# Mutating a nanobody against a MoaF-like domain

## The starting design

The target is a MoaF-like domain-containing protein from Bacteroidota, and the binder is a 116-residue nanobody. All structures and outcomes here are computed predictions, untested by experiment.

Target sequence: MKKIIAQISLLTLFIACEKKEGEILPTTTTNDYSIIGKKAIITYPELKAEVFYISDSTLHWKTTDSAGNIAEGDEKVNYNLLNQNQFFINWIEIDGTTISQVVDTKSKKVITYLSYTDEESPRGKRTGIPIEGSFEFNN

Starting nanobody sequence: QVQLQESGGGLVQAGGSLRLSCVASGRTSGLHNMVWFRQAPGKERKFVAAIIHALELYAESVKGRFTISRDNAKNTVHLQMNSLKPEDTAVYYCHSVDTVTGVEYWGKGTQVTVSS

Folding the sequences together gives this model.
Amino acid sequence: MKKIIAQISLLTLFIACEKKEGEILPTTTTNDYSIIGKKAIITYPELKAEVFYISDSTLHWKTTDSAGNIAEGDEKVNYNLLNQNQFFINWIEIDGTTISQVVDTKSKKVITYLSYTDEESPRGKRTGIPIEGSFEFNN
Amino acid sequence: QVQLQESGGGLVQAGGSLRLSCVASGRTSGLHNMVWFRQAPGKERKFVAAIIHALELYAESVKGRFTISRDNAKNTVHLQMNSLKPEDTAVYYCHSVDTVTGVEYWGKGTQVTVSS
Repeated sequence: MKKIIAQISLLTLFIACEKKEGEILPTTTTNDYSIIGKKAIITYPELKAEVFYISDSTLHWKTTDSAGNIAEGDEKVNYNLLNQNQFFINWIEIDGTTISQVVDTKSKKVITYLSYTDEESPRGKRTGIPIEGSFEFNN
Repeated sequence: QVQLQESGGGLVQAGGSLRLSCVASGRTSGLHNMVWFRQAPGKERKFVAAIIHALELYAESVKGRFTISRDNAKNTVHLQMNSLKPEDTAVYYCHSVDTVTGVEYWGKGTQVTVSS
């Protein structure tokens, strides 16, 4: 049975293993563990991406490839905090390119899966490629 | 306004090679995602190969035989087609989408005919 997010907002959370018997305490995570409101550089082998994480549902990206070509876009994203240092972020770009990525701010790694249309693919008419990059904050 | 112009098509024997080119002209800034599609007679247009975010992607049927590349000094994308088969016979189209506006651009196509 999955937990409802409203359950967390209605209840005072507790730390059962590390606190006094019978007391429930909320755990508050500070924005120091969030990428929201911050800028970063993600470096892939042939591409440098400058990313501004505007909100929990929007970002702006600007890429420069090895030949100096620049592109940019604004995205509505799904943003999920996996833990203090890891964020799962995914979106669909205007041309149908889909991006799913995990950002790890502690190891400074980004794992990205890019998917695009392929009518001949037996995997739901999609093709895709994984790529790994490095992550640095640029504030 | 962007225009895409394909060239390099023709008649070739099975097992042969062709090199297609797509030249972009007009306001070409922002044309990073360049895609090749093909359309056989009576069939729908199908993905062949792309450069998307500097990554090369290929349809399963062409992996290992086709190579996409970009010559940015000439706003040109190439499709090197090796080990051609009769089922590669199609009109080949170059395609791009402006990543800011969503406007789609298509070339007029170039015919590739592979004889057995």

Residues are numbered sequentially along each chain, without an antibody numbering scheme.

The nanobody lies across several target strands and their neighboring loops. In CDR2, I52 rests on the target's T97, L114 and Y116, while H53 touches the target's W61 and L114 and hydrogen bonds to its E93. Binder residues A54, L55 and L57 meet the target's L47, I131 and L114, respectively.

In CDR1, N33 hydrogen bonds to the target's D95, and V35 contacts the target's Y116. In CDR3, T99 hydrogen bonds to the backbone of the target's E72. The framework also participates: F47 lies along target residues 116 to 119, and R38 forms a salt bridge with the target's E120.

Each candidate is made from the best design so far, the incumbent, and compared with it.

## L55I and V100K

The candidate carrying L55I and V100K is predicted to bind more strongly than the starting design. In CDR2, L55 touches the target's I131, whereas I55 also reaches I129. In CDR3, V100 only grazes the target, but K100 rests against the target's E72, and their backbones hydrogen bond. Binder T99 also gains contact with the target's W61.

Better hydrophobic packing and the backbone pairing could each help, and their effects cannot be separated. Both mutations are carried forward.

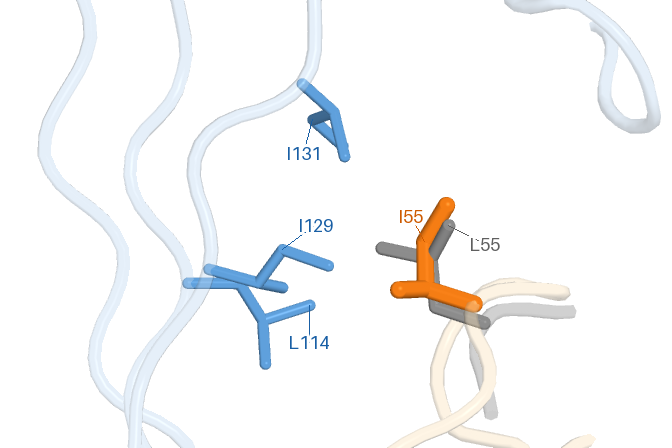
L55I beside the target's L114, I129 and I131, with the old side chain in gray, the new one in orange and target residues in blue. Dashes in these pictures mark polar contacts in a single prediction; the discussion ignores those that don't recur across predictions.

## A54G and K100V

Once A54G and K100V are in the sequence, predicted affinity falls. In CDR2, A54 contacts the target's E46 and L47, but glycine has no side chain and keeps no stable contact. Returning to V100 gives up the packing and hydrogen bond with the target's E72. Either loss could explain the result, and the incumbent stays.

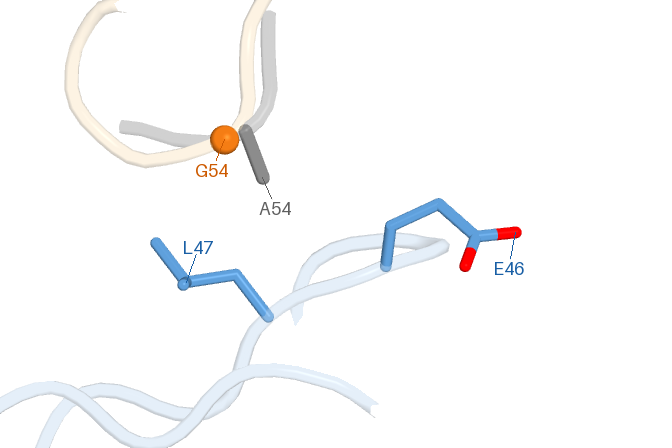
A54G beside the target's E46 and L47.

## A54L and I55M

When A54L and I55M are modeled together, the complex is destabilized. M55 touches the same target residues as isoleucine, I129 and I131. L54 keeps the target's L47 but trades E46 for D65, putting a hydrophobic group beside a carboxylate.

Elsewhere, binder K46 gains a salt bridge to the target's E120, and binder Y58 gains a backbone hydrogen bond with the target's T127. These gains are evidently not enough, and neither mutation is kept.

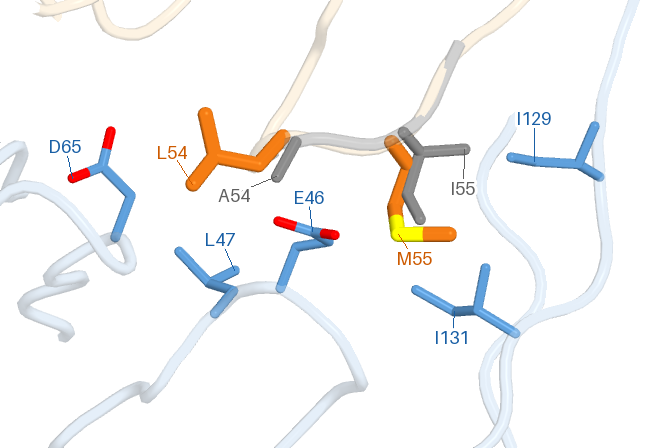
A54L and I55M with the target's E46, L47, D65, I129 and I131.

## S29D and L57H

Per the model, S29D with L57H probably lowers affinity sharply. In the incumbent, S29 in CDR1 only brushes the target's I70, while L57 in CDR2 lies against the target's I129. The candidate cannot be placed reliably, so there are no new contacts to read. Polar histidine may suit that hydrophobic surface poorly, but the added charge at 29 could also matter. Both are dropped.

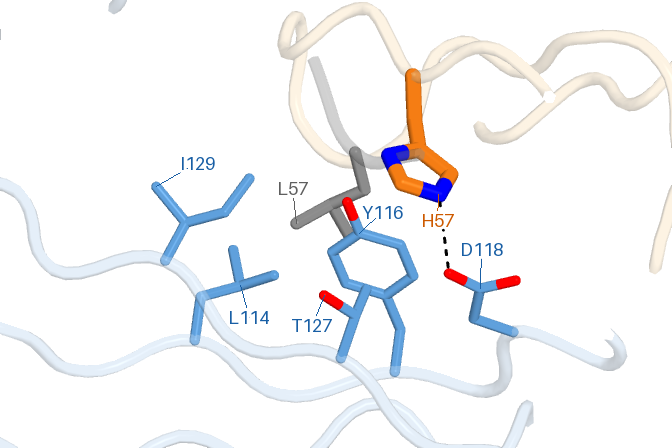
L57H near the target's L114, Y116, D118, T127 and I129.

## L57Y and T101R

The expected effect of L57Y and T101R on affinity is strongly detrimental. Tyrosine replaces the leucine lying against the target's I129, and arginine replaces a CDR3 threonine that hardly reaches the target's I94. Again the binding geometry is uncertain, and the incumbent stays.

Both replacements for L57 bring a rigid ring with polar atoms, which suggests that leucine fits better. Neither is tested alone, however.

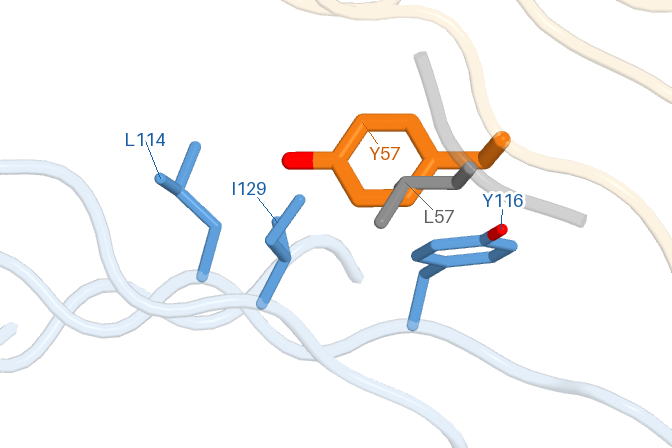
L57Y near the target's L114, Y116 and I129.

## A59L

In terms of predicted binding, A59L is a large step backward and is discarded. A59, at the end of CDR2, makes only glancing contact with the target's D118, yet this single mutation leaves no trustworthy arrangement of the complex. Leucine may be too bulky beside this acidic target loop, or may disturb the nanobody itself. A residue with little contact is not necessarily free to change.

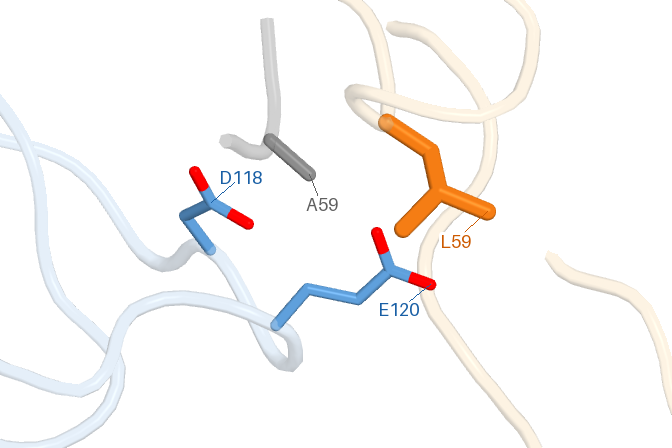
A59L near the target's D118 and E120.

## A59Y and T99I

The candidate with A59Y and T99I is predicted to bind far more weakly than the incumbent, and is not kept. It has no dependable binding geometry. Tyrosine again adds bulk at 59, near the target's D118. Isoleucine removes the hydroxyl from T99, which hydrogen bonds to the target's E72 backbone and touches its W61. Either could be costly, and the A59L result suggests that enlarging 59 might suffice.

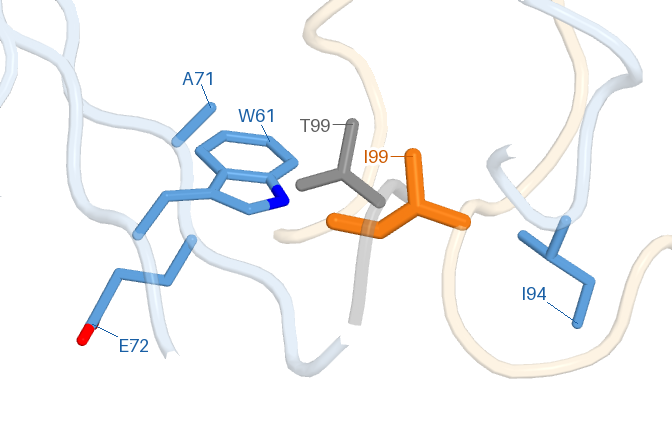
T99I near the target's W61, A71, E72 and I94.

## A54L

With A54L alone in the sequence, affinity is expected to be lower. Where alanine touches the target's E46 and L47, leucine instead meets T63, T64, D65, N69, I70 and A71. This broader but largely polar surroundings may suit leucine poorly, so more contact need not mean a better fit. The incumbent stays, and the earlier loss alongside I55M could have come from A54L alone.

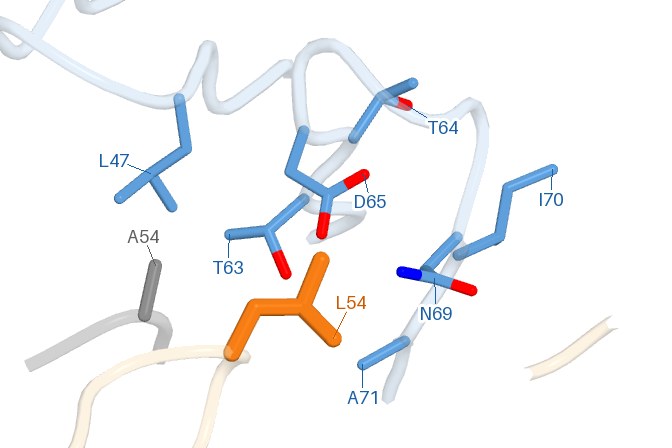
A54L with the target's L47, T63 to D65 and N69 to A71.

## G30N and I55F

Modeling G30N with I55F gives a more stable complex. F55 keeps the contacts with the target's I129 and I131 and extends to Y44 and L47. In CDR1, N30 loses glycine's backbone hydrogen bond with the target's I70 and finds no lasting contact. Binder K74 gains the target's N69, while binder H53 and A54 lose the target's L114 and E46, respectively.

A phenyl ring spanning a hydrophobic patch is the more plausible source of the gain, though no candidate isolates it. Both mutations enter the incumbent.

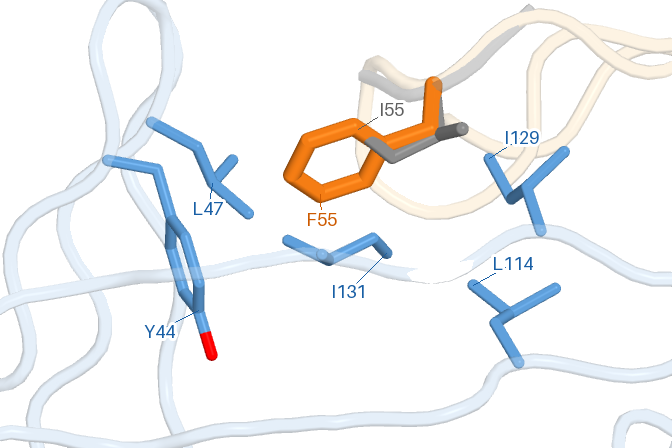
I55F among the target's Y44, L47, L114, I129 and I131.

## T99N

Per the model, T99N probably boosts affinity. In the current incumbent, T99 has lost its earlier hydrogen bond and only skims the target's E72 and I94. N99 restores a bond to the E72 backbone, plausibly because its amide reaches farther than threonine's hydroxyl. Binder E60 loses a backbone hydrogen bond with the target's D118, but the mutation is carried forward on its overall gain.

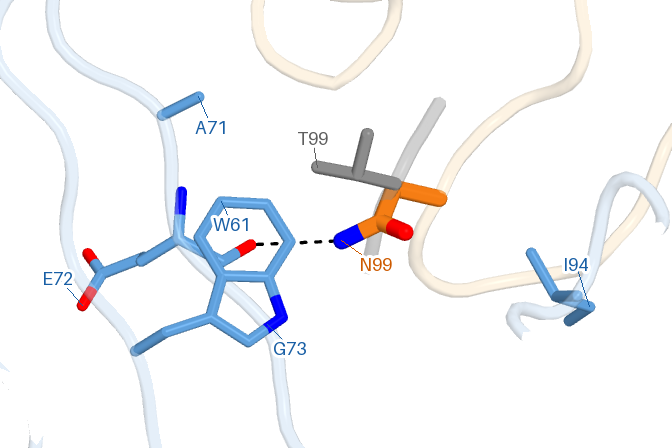
T99N near the target's W61, A71, E72, G73 and I94.

## H53Y

Essentially no effect on affinity is expected from H53Y. Like histidine, tyrosine lies against the target's W61 and E93 and hydrogen bonds to E93. It also reaches the target's L47 and T63, without evident benefit. An aromatic ring with a hydrogen bond donor seems adequate in either form, and H53 stays.

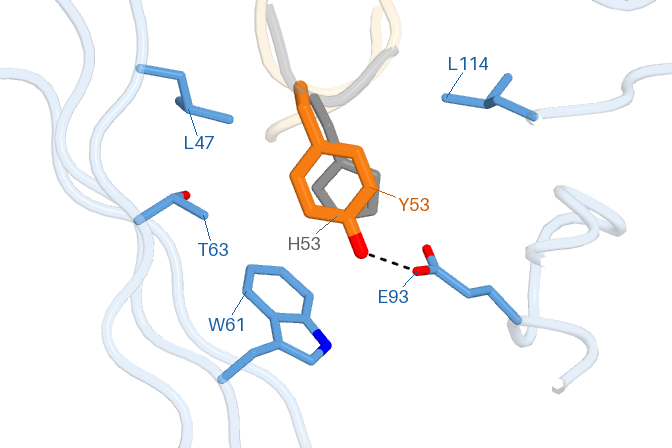
H53Y among the target's L47, W61, T63, E93 and L114.

## Y58F

For predicted binding, Y58F is neither a gain nor a loss. Both rings at this CDR2 position make only marginal contact with the target's T127, so the hydroxyl appears to contribute little. Binder N72 picks up contact with the target's N69, but the incumbent is unchanged.

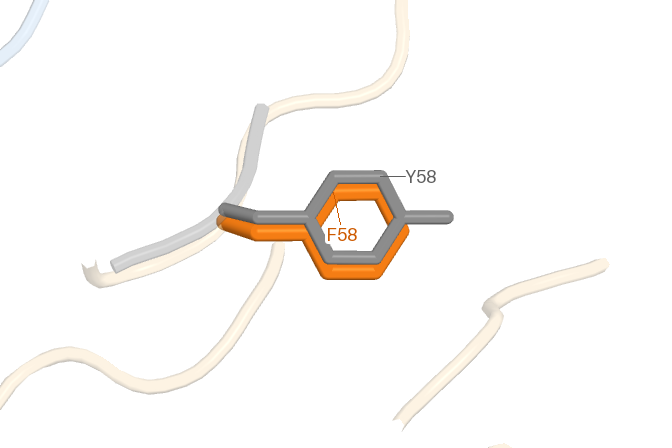
Y58F, with no target residue near enough to be drawn.

## G102P

The G102P candidate binds more weakly than the incumbent in the prediction. Proline settles against the target's I94, which glycine scarcely touches, and binder F55 gains the target's E46. These contacts do not explain the loss. Proline may restrict the CDR3 backbone unfavorably, and G102 is retained.

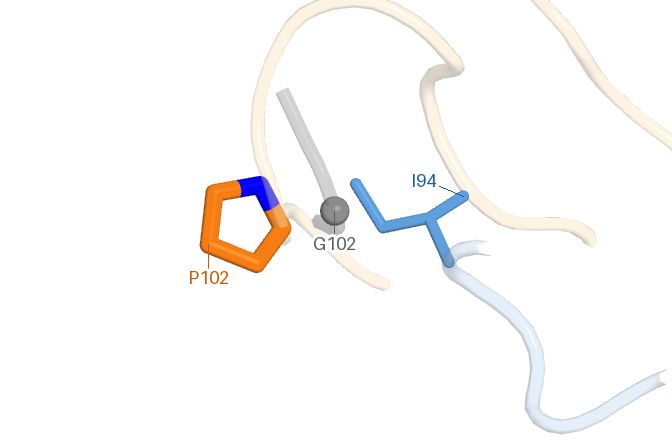
G102P beside the target's I94.

## A54G and N99T

Once A54G and N99T are introduced, computed affinity drops. G54 keeps only a faint touch on the target's L47 and T63, T99 gives up the hydrogen bond to the target's E72, and binder H32 loses the target's W61. Reversing T99N could account for the result by itself, so glycine's share is uncertain. Neither mutation is kept.

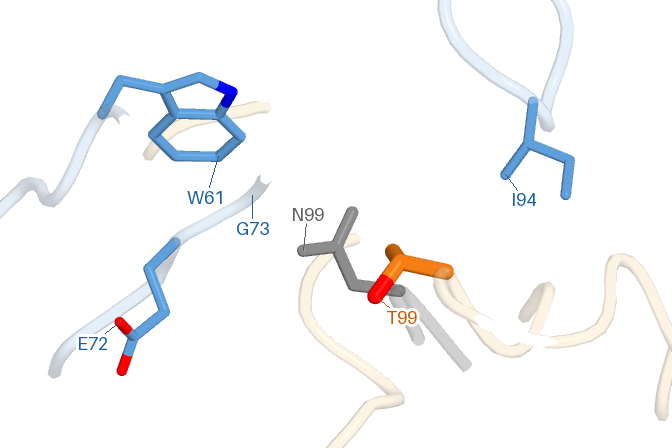
N99T near the target's W61, E72, G73 and I94.

## F55V and Y58D

When F55V and Y58D are modeled, the complex becomes less stable. V55 contacts the target's L114, I129 and I131 but no longer reaches Y44 or L47. D58 places a negative charge near the target's acidic D118, although it hardly touches that residue or T127. Reduced hydrophobic coverage and charge repulsion are both plausible costs. Binder E60 regains its hydrogen bond with the target's D118, but the incumbent stays.

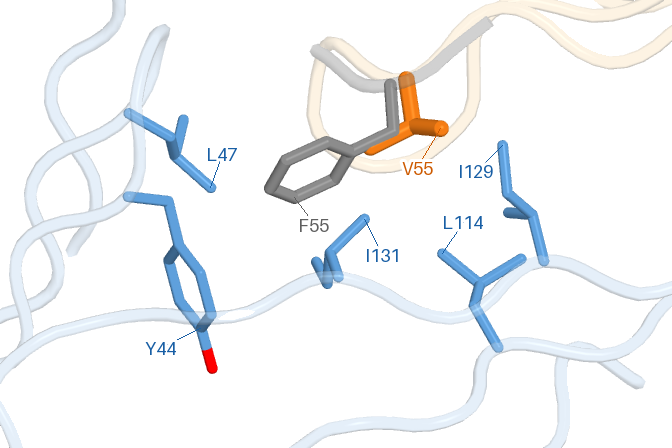
F55V among the target's Y44, L47, L114, I129 and I131.

## V35Y and E56Y

According to the model, V35Y with E56Y probably lowers affinity greatly. V35 rests on the target's Y116, whereas Y35 hydrogen bonds to the target's D95 instead. Position 56 in CDR2 remains peripheral, shifting from the target's I129 toward D65.

Other contacts rearrange too: binder L57 moves from the target's L114 to Y116, binder K46 loses packing with the target's E120, and binder E44 gains a salt bridge to the target's K125. A bulky ring at 35 may displace the interface, though it is not tested alone. Both mutations are rejected.

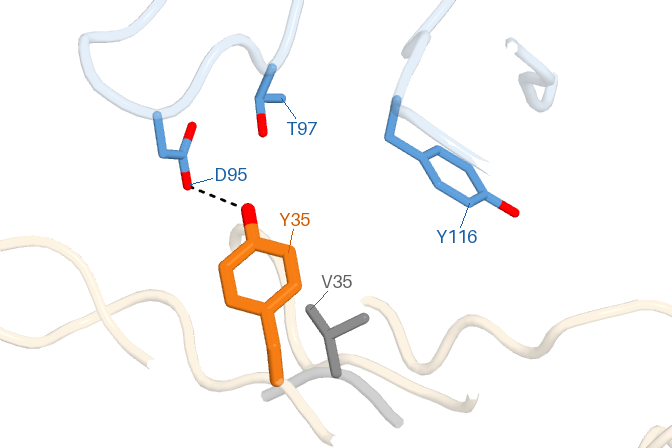
V35Y near the target's D95, T97 and Y116.

## The resulting design

The best design is the T99N candidate, which differs from the start by G30N, L55F, T99N and V100K. It is predicted to bind far better than the start, with a confidently modeled interface.

Final nanobody sequence: QVQLQESGGGLVQAGGSLRLSCVASGRTSNLHNMVWFRQAPGKERKFVAAIIHAFELYAESVKGRFTISRDNAKNTVHLQMNSLKPEDTAVYYCHSVDNKTGVEYWGKGTQVTVSS

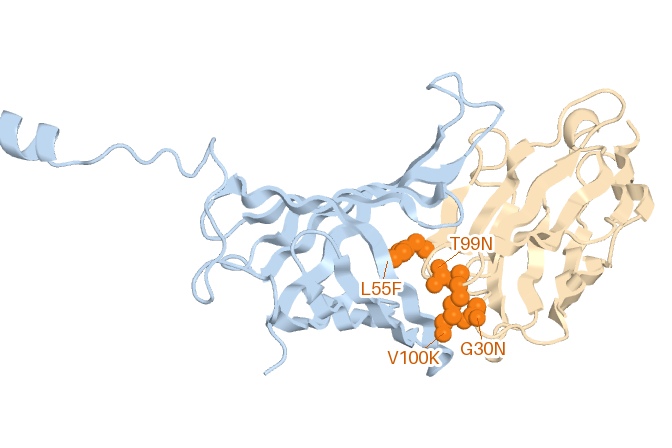
The whole final complex, with the target in pale blue, the binder in pale orange and side chains that differ from the start as orange spheres.

## What this target wants from a binder

The predictions favor hydrophobic CDR2 side chains against the target's strands: I52 on T97, L114 and Y116, F55 across Y44, L47 and I131, and L57 on L114 and I129. Binder V35 and F47 add to the packing on the target's Y116. Positions 47 and 52 are never varied, so their roles are inferred from contacts alone.

The favored polar groups are histidine or tyrosine at binder position 53 for the target's E93, and asparagine at 99 for the target's E72 backbone. Binder N33 and K46, also unvaried, pair with the target's D95 and E120. N30 and K100 arrive alongside other mutations and make no notable final contact, so their value is unresolved.

The predictions favor alanine at binder positions 54 and 59, and glycine over proline at 102. The clearest mutations to avoid are A54L, A59L and G102P, each unfavorable on its own. Paired mutations also suggest caution with polar rings at 57, a bulky residue at 35 and a small one at 55.